Nanobody mutations against a bacterial Peptidase S26 domain-containing protein

A loop proline, tucked against aromatic side chains of the starting nanobody, is the landmark of this site on a bacterial Peptidase S26 domain-containing protein.

Target sequence: MPGSQPPEPIQPQIGQPPPQAALSDLLALFLFRRRHMRVDGFSMAPTLVPGDLVLITPRQAGATLPALGSIVVARHPDRPATRIIKRMADVQDGGLVLLGDNPGASTDSRQFGVVPSRLLIGEVTSVVR

Starting nanobody: DVQLVESGGGLVQAGGSLRLSCAASGFTFSDHRMYWGRQAPGKGREWVSFINPSGSRTAYASSVKGRFTISRDNAKNTLYLQMNNLKPEDTALYYCAKVHETPPFLYKISWGQGTQVTVSS

This is the structural model for those sequences.
Amino acid sequence: MPGSQPPEPIQPQIGQPPPQAALSDLLALFLFRRRHMRVDGFSMAPTLVPGDLVLITPRQAGATLPALGSIVVARHPDRPATRIIKRMADVQDGGLVLLGDNPGASTDSRQFGVVPSRLLIGEVTSVVR
Amino acid sequence: DVQLVESGGGLVQAGGSLRLSCAASGFTFSDHRMYWGRQAPGKGREWVSFINPSGSRTAYASSVKGRFTISRDNAKNTLYLQMNNLKPEDTALYYCAKVHETPPFLYKISWGQGTQVTVSS
Repeated sequence: MPGSQPPEPIQPQIGQPPPQAALSDLLALFLFRRRHMRVDGFSMAPTLVPGDLVLITPRQAGATLPALGSIVVARHPDRPATRIIKRMADVQDGGLVLLGDNPGASTDSRQFGVVPSRLLIGEVTSVVR
Repeated sequence: DVQLVESGGGLVQAGGSLRLSCAASGFTFSDHRMYWGRQAPGKGREWVSFINPSGSRTAYASSVKGRFTISRDNAKNTLYLQMNNLKPEDTALYYCAKVHETPPFLYKISWGQGTQVTVSS
């Protein structure tokens, strides 16, 4: 029976986690220079878990796309009122391939494909855990 | 070196319960958030639960919420997963994990060999 392979470890093998928020990040939030979002689901585990507060640098008009491996907030392509937090894995056809770090609990570009760059809200630059 | 040793798996009928344990050594257990993950045959791997260092904050994947309870005993350096009302879809190899950030590396996961849970219908 050829099906008994050793289990592969659960590995978020892409981008670095966001750093813990410093006092300057909290001041920037207080001065309305950053936005925030509470993590609600397990799609970015172990990097982000429910209850984490992410600090978001909004995307400026005309800015270059975030680097591959960055964690971003975007509007859901099929439900634009819903925001999603995913890792930027690739750029294809002028849009973003966004993947959760926890594939088993993530609905992402594996299901809905390329996310148009116009739906990108900003980059997660730090986290309060 | 970080070592994690899972135990408590086995064969159980649907609706039954199991309690998994994870003995930890090689790091200051009480300072670290801990995780349970699982991998079912033919399916993607998933993280199923998280607990913070003090044990005051926990989180669960929707597939197990209300049925599984993560806990820790920092005096015994032990992580637990109480699994109730088990279903055949919970059949998987279960691992506890310590995830640490190691610049310049992205992530490094310390995990054990896992403990098999098989739920029969």

The interfaces are model-generated and the binding effects predicted from them, so nothing here is measured. Numbering runs sequentially along each chain, without an antibody scheme. Residues belong to the nanobody unless marked as the target's.

1. Phenylalanine 50 to tyrosine, in CDR2, is predicted to weaken binding. Phe50 rests against target Phe42 and Val49, while the tyrosine cannot be placed reliably. A hydroxyl is probably costly to bury in this hydrophobic patch.

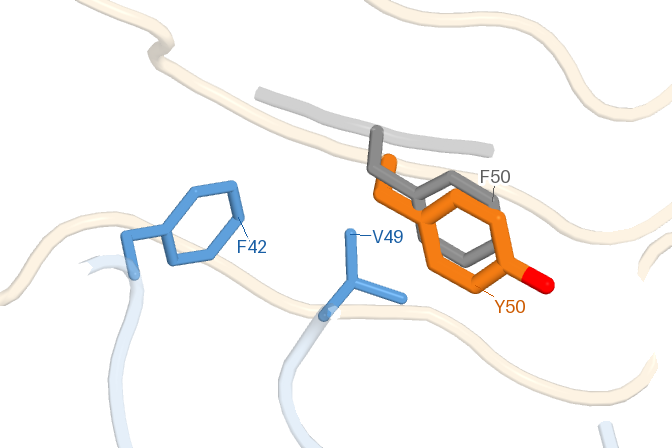
Phenylalanine 50 to tyrosine beside target Phe42 and Val49, with the old side chain gray, the new one orange and target residues blue. Here and below, any dashes link polar atoms that lie close in one sampled model; the text counts only contacts that most of the models share.

2. Phenylalanine 105 to leucine with isoleucine 109 to serine, both in CDR3, ranks worse. Phe105 only grazes target Gln16, whereas Ile109 lies against target Gln11 and Pro12. A small polar serine may forfeit that packing, but the new geometry is uncertain and the mutations are not separated.

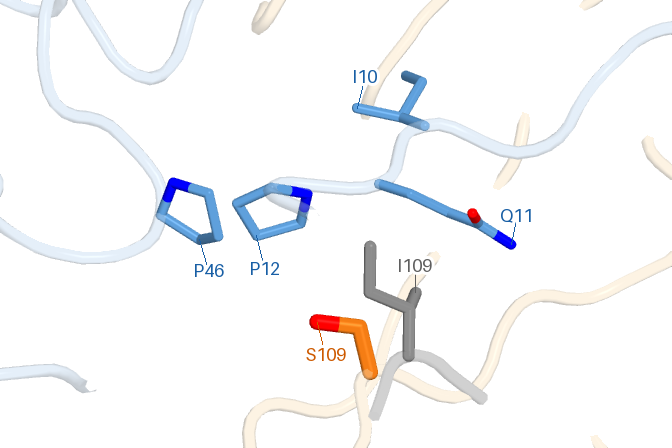
Isoleucine 109 to serine, overlaid on the earlier pose, near target Gln11 and Pro12.

3. Predicted affinity falls with arginine 33 to tyrosine, phenylalanine 105 to serine and tyrosine 107 to arginine. In CDR3, Tyr107 contacts target Pro17 and hydrogen-bonds to target Thr47. Losing this could outweigh any relief of repulsion between CDR1's Arg33 and target Arg129, though the mutant's contacts are unresolved.

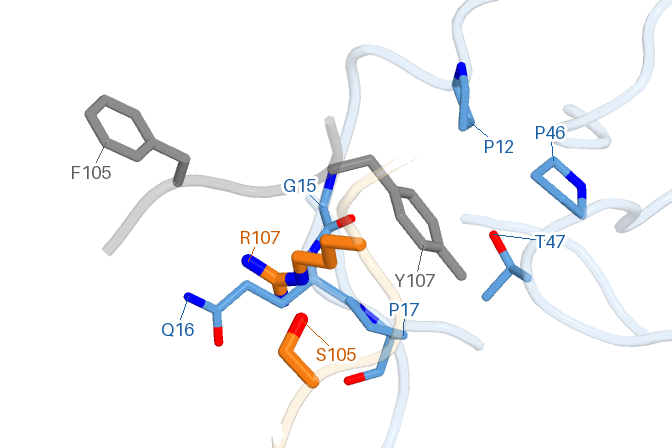
Tyrosine 107 to arginine and phenylalanine 105 to serine, overlaid on the earlier pose, near target Gln16, Pro17 and Thr47.

4. Tyrosine 35 to leucine, proline 104 to arginine and tyrosine 107 to phenylalanine together are predicted to diminish binding. Tyr35 in CDR1 leans on target Pro46 and hydrogen-bonds to its backbone, and Pro104 brushes target Gln16. With no dependable model of the mutant, the lost ring at 35, missing hydroxyls and a looser CDR3 are all possible causes.

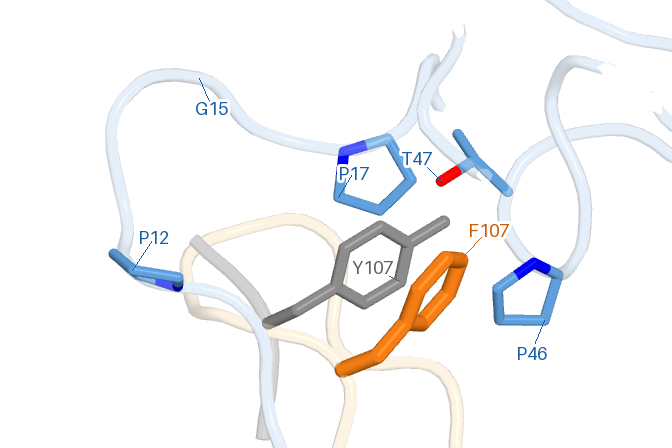
Tyrosine 107 to phenylalanine near target Pro17, Pro46 and Thr47.

5. The mutant pairing arginine 33 to lysine with glutamate 101 to tyrosine is predicted to bind worse. Glu101 in CDR3 touches target Pro17 and forms a salt bridge with target Arg129. Neither replacement is placed securely, but removing the acid while keeping a positive charge at 33 plausibly suits that target arginine poorly.

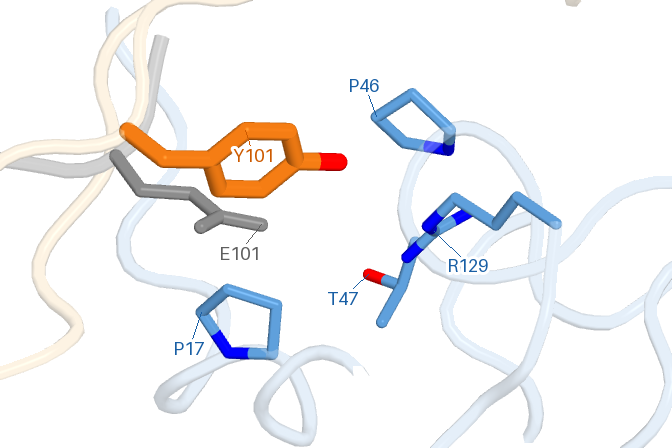
Glutamate 101 to tyrosine near target Pro17 and Arg129.

6. Histidine 32 to serine plus isoleucine 109 to valine leaves predicted affinity about level, so the starting nanobody remains the working design. His32 in CDR1 has no consistent target contact. Valine may preserve some of isoleucine's hydrophobic packing, although its position is unclear.

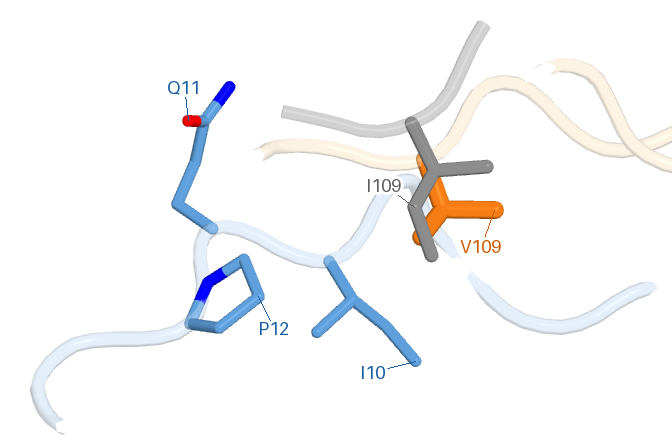
Isoleucine 109 to valine near target Ile10, Gln11 and Pro12.

7. Tyrosine 35 to phenylalanine is predicted to strengthen binding and enters the working design. The ring gives up its hydrogen bond, stays on target Pro46 and now also meets target Val49, suggesting that this spot prefers a nonpolar ring. In the framework, Arg45 gains contact with target Pro9, Glu46 leaves target Gly104, and Trp47 loses its backbone hydrogen bond to target Asn102.

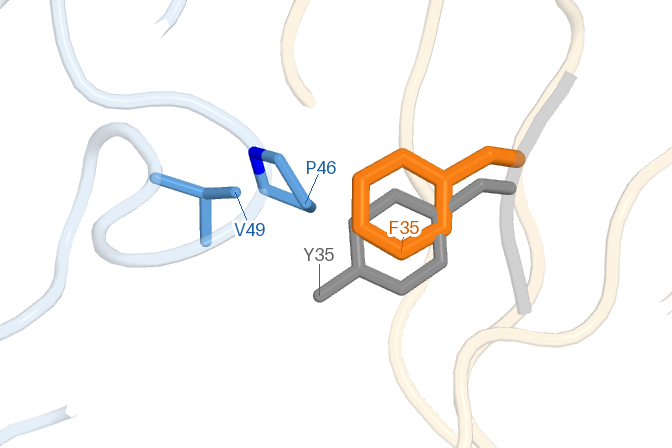
Tyrosine 35 to phenylalanine beside target Pro46 and Val49.

8. Combining arginine 33 to glutamate, phenylalanine 50 to methionine and tyrosine 107 to threonine ranks far worse. In the working design, Arg33 hydrogen-bonds to the backbone of target Pro46, Phe50 covers target Phe42 and Val49, and Tyr107 meets target Ile14, Pro17 and Thr47. The mutant has no trustworthy pose; disturbing so much at once may overwhelm any better charge match with target Arg129.

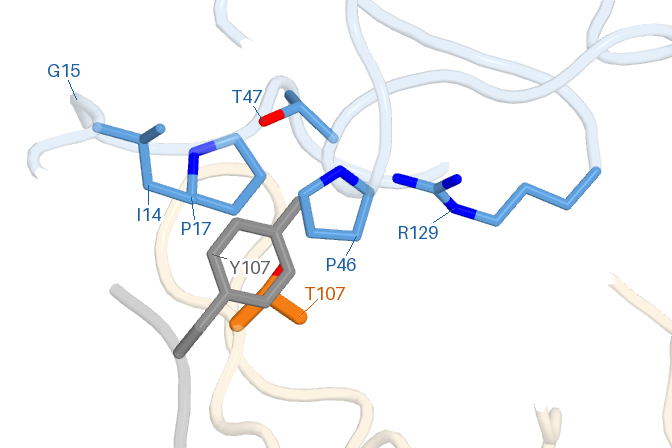
Tyrosine 107 to threonine, overlaid on the earlier pose, near target Ile14, Pro17 and Thr47.

9. With isoleucine 109 to tyrosine alone, predicted affinity falls. Ile109 sits against target Pro12, and the tyrosine finds no clear placement. Its ring may be too bulky here.

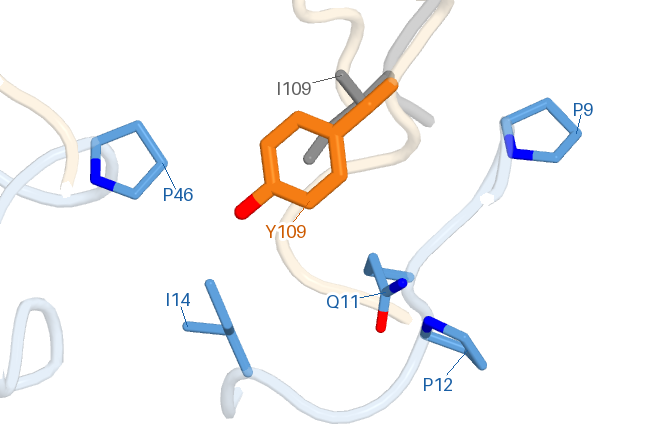
Isoleucine 109 to tyrosine near target Gln11, Pro12 and Pro46.

10. Phenylalanine 35 to tyrosine, arginine 57 to tyrosine and valine 99 to glycine are predicted to weaken binding sharply. Arg57 in CDR2 forms a salt bridge with target Asp52 and hydrogen-bonds to the backbone of target Gly51. Val99 in CDR3 joins Phe35 against target Pro46. The new contacts are uncertain, but tyrosine cannot supply the charge, nor glycine the side-chain packing.

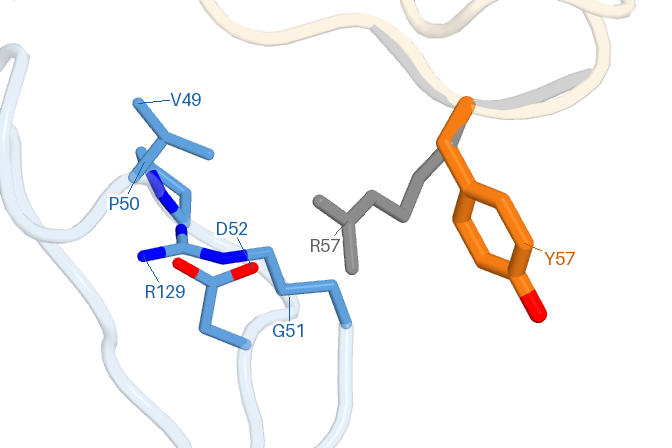
Arginine 57 to tyrosine, overlaid on the earlier pose, near target Gly51 and Asp52.

11. Phenylalanine 35 to tyrosine and arginine 57 to tyrosine, with Val99 retained, also rank far worse, so the large drop does not require Gly99. Again the pose is unsettled. Restoring Tyr35 undoes an earlier gain, and the size of the fall suggests that losing the salt bridge to target Asp52 adds its own cost.

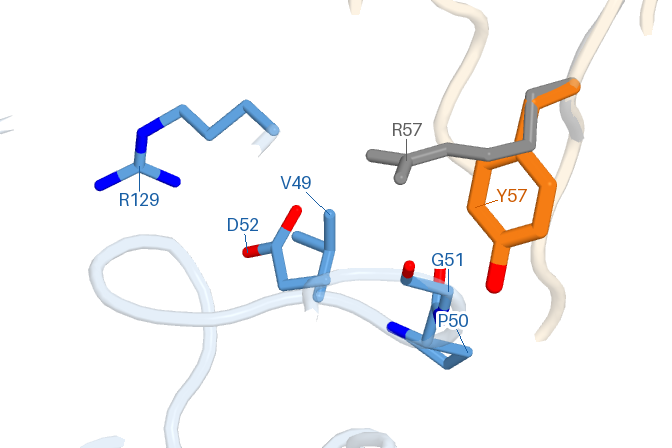
Arginine 57 to tyrosine, superimposed on the earlier pose, with target Pro50, Gly51 and Asp52.

12. Glutamate 101 to aspartate makes little difference to predicted binding and is not kept. The shorter acid only skims target Arg129, where glutamate forms a salt bridge. Given the fifth mutant, a nearby negative charge may matter more than the exact bridge.

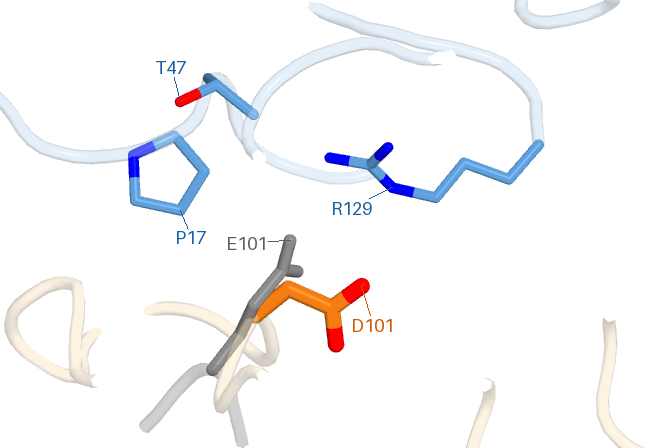
Glutamate 101 to aspartate near target Pro17, Thr47 and Arg129.

13. Tyrosine 107 to valine with isoleucine 109 to valine is predicted to boost binding, and both join the working design. Val107 leaves target Thr47, still contacts target Ile14 and Pro17, and forms main-chain hydrogen bonds with the backbone of target Ile14 and Gly15. Val109 trades packing against target Pro12 for glancing contact with target Gln11 and Ile14. A smaller residue at 107 may let the backbones pair, though that mutation is not tested alone.

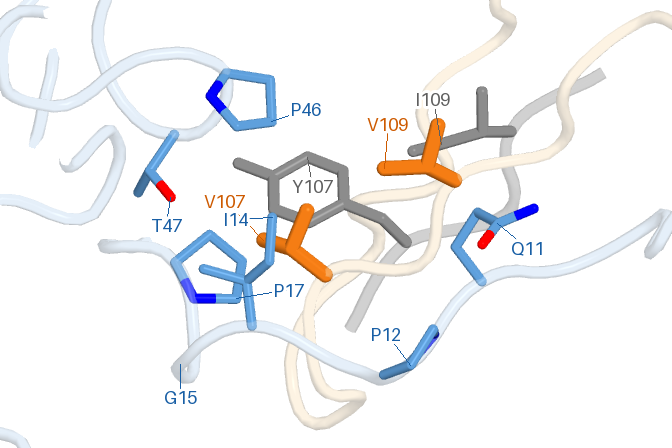
Tyrosine 107 to valine and isoleucine 109 to valine near target Pro12, Ile14, Gly15 and Pro17.

14. Leucine 106 to arginine with valine 109 to glutamate ranks about the same and is set aside. Leu106 lies along target Gln13, Gly15 and Gln16, whereas arginine finds no lasting partner, and Glu109 just reaches target Pro46. Glu101 also leaves target Pro17. Renewed contacts of Glu46, Trp47 and Phe50 with target Gly104, Asn102 and Phe42, respectively, may offset the losses.

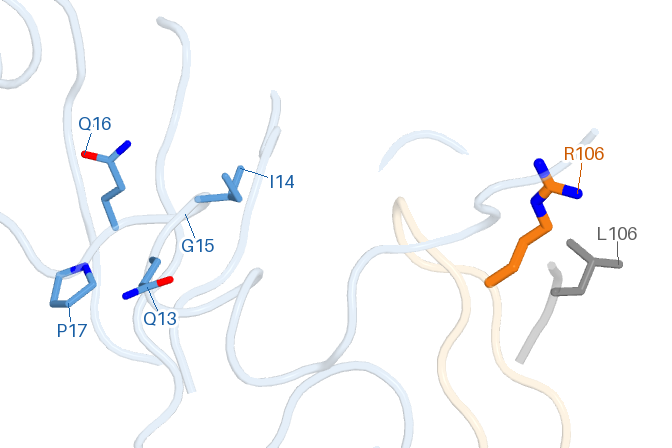
Leucine 106 to arginine near target Gln13, Gly15 and Gln16.

15. With proline 103 to glycine, phenylalanine 105 to leucine and valine 109 to glutamate, predicted affinity rises, and all are carried forward. The pose shifts: where Phe105 grazes target Gln16 and Pro17, Leu105 nestles against target Ile71, Val124 and Val127, a hydrophobic strand surface. Glu109 now presses on target Pro46, and the same Glu46, Trp47 and Phe50 contacts return. Positions 101 and 103 release target Pro17, while Leu106 and Val107 lose packing with target Gly15 and Ile14. Glycine may free CDR3 to reach the new patch, but credit belongs to the combination, since Leu105 and Glu109 each appear in earlier mutants that bring no gain.

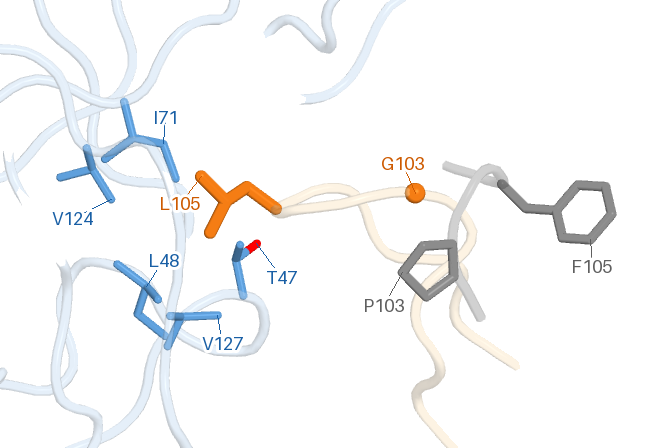
Phenylalanine 105 to leucine and proline 103 to glycine, with the old binder overlaid on the new pose, near target Ile71, Val124 and Val127.

16. Phenylalanine 35 to leucine plus alanine 59 to glycine is predicted to bind far worse. Leu35 keeps target Pro46 but misses target Val49. Ala59 in CDR2 fits against target Phe42 and Pro50, while glycine scarcely reaches the former. Thinner hydrophobic packing is the likely cause, despite a hydrogen bond gained between Arg33 and the backbone of target Pro46.

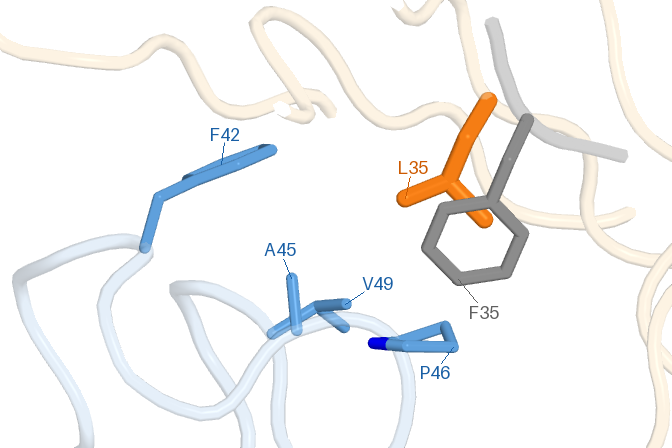
Phenylalanine 35 to leucine near target Phe42, Pro46 and Val49.

The best design overall is mutant 15: DVQLVESGGGLVQAGGSLRLSCAASGFTFSDHRMFWGRQAPGKGREWVSFINPSGSRTAYASSVKGRFTISRDNAKNTLYLQMNNLKPEDTALYYCAKVHETGPLLVKESWGQGTQVTVSS

It carries Phe35, Gly103, Leu105, Val107 and Glu109 and ranks far better than the start, with moderate confidence in its modelled interface.

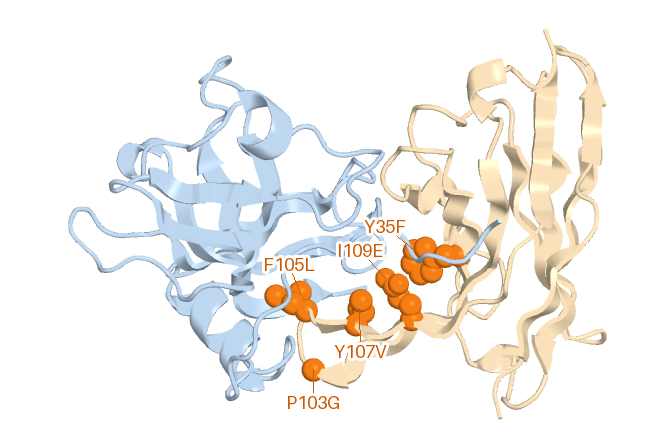
The final complex, with the target pale blue, the nanobody pale orange and side chains that differ from the start as orange spheres.

The predictions favor nonpolar cover over target Phe42, Pro46 and Val49: phenylalanine at 35 and 50, supported by Trp47, Ala59 and Val99. Around that core, they favor Arg57 facing target Asp52 and an acid of either length at 101 near target Arg129. In CDR3 they favor Val107 with the combination of Gly103, Leu105 and Glu109, which places leucine on the target's hydrophobic strands. They argue against hydroxyls on the rings at 35 and 50, tyrosine at 109, combinations that remove the charge at 57 or 101, and shrinking 35 and 59 together.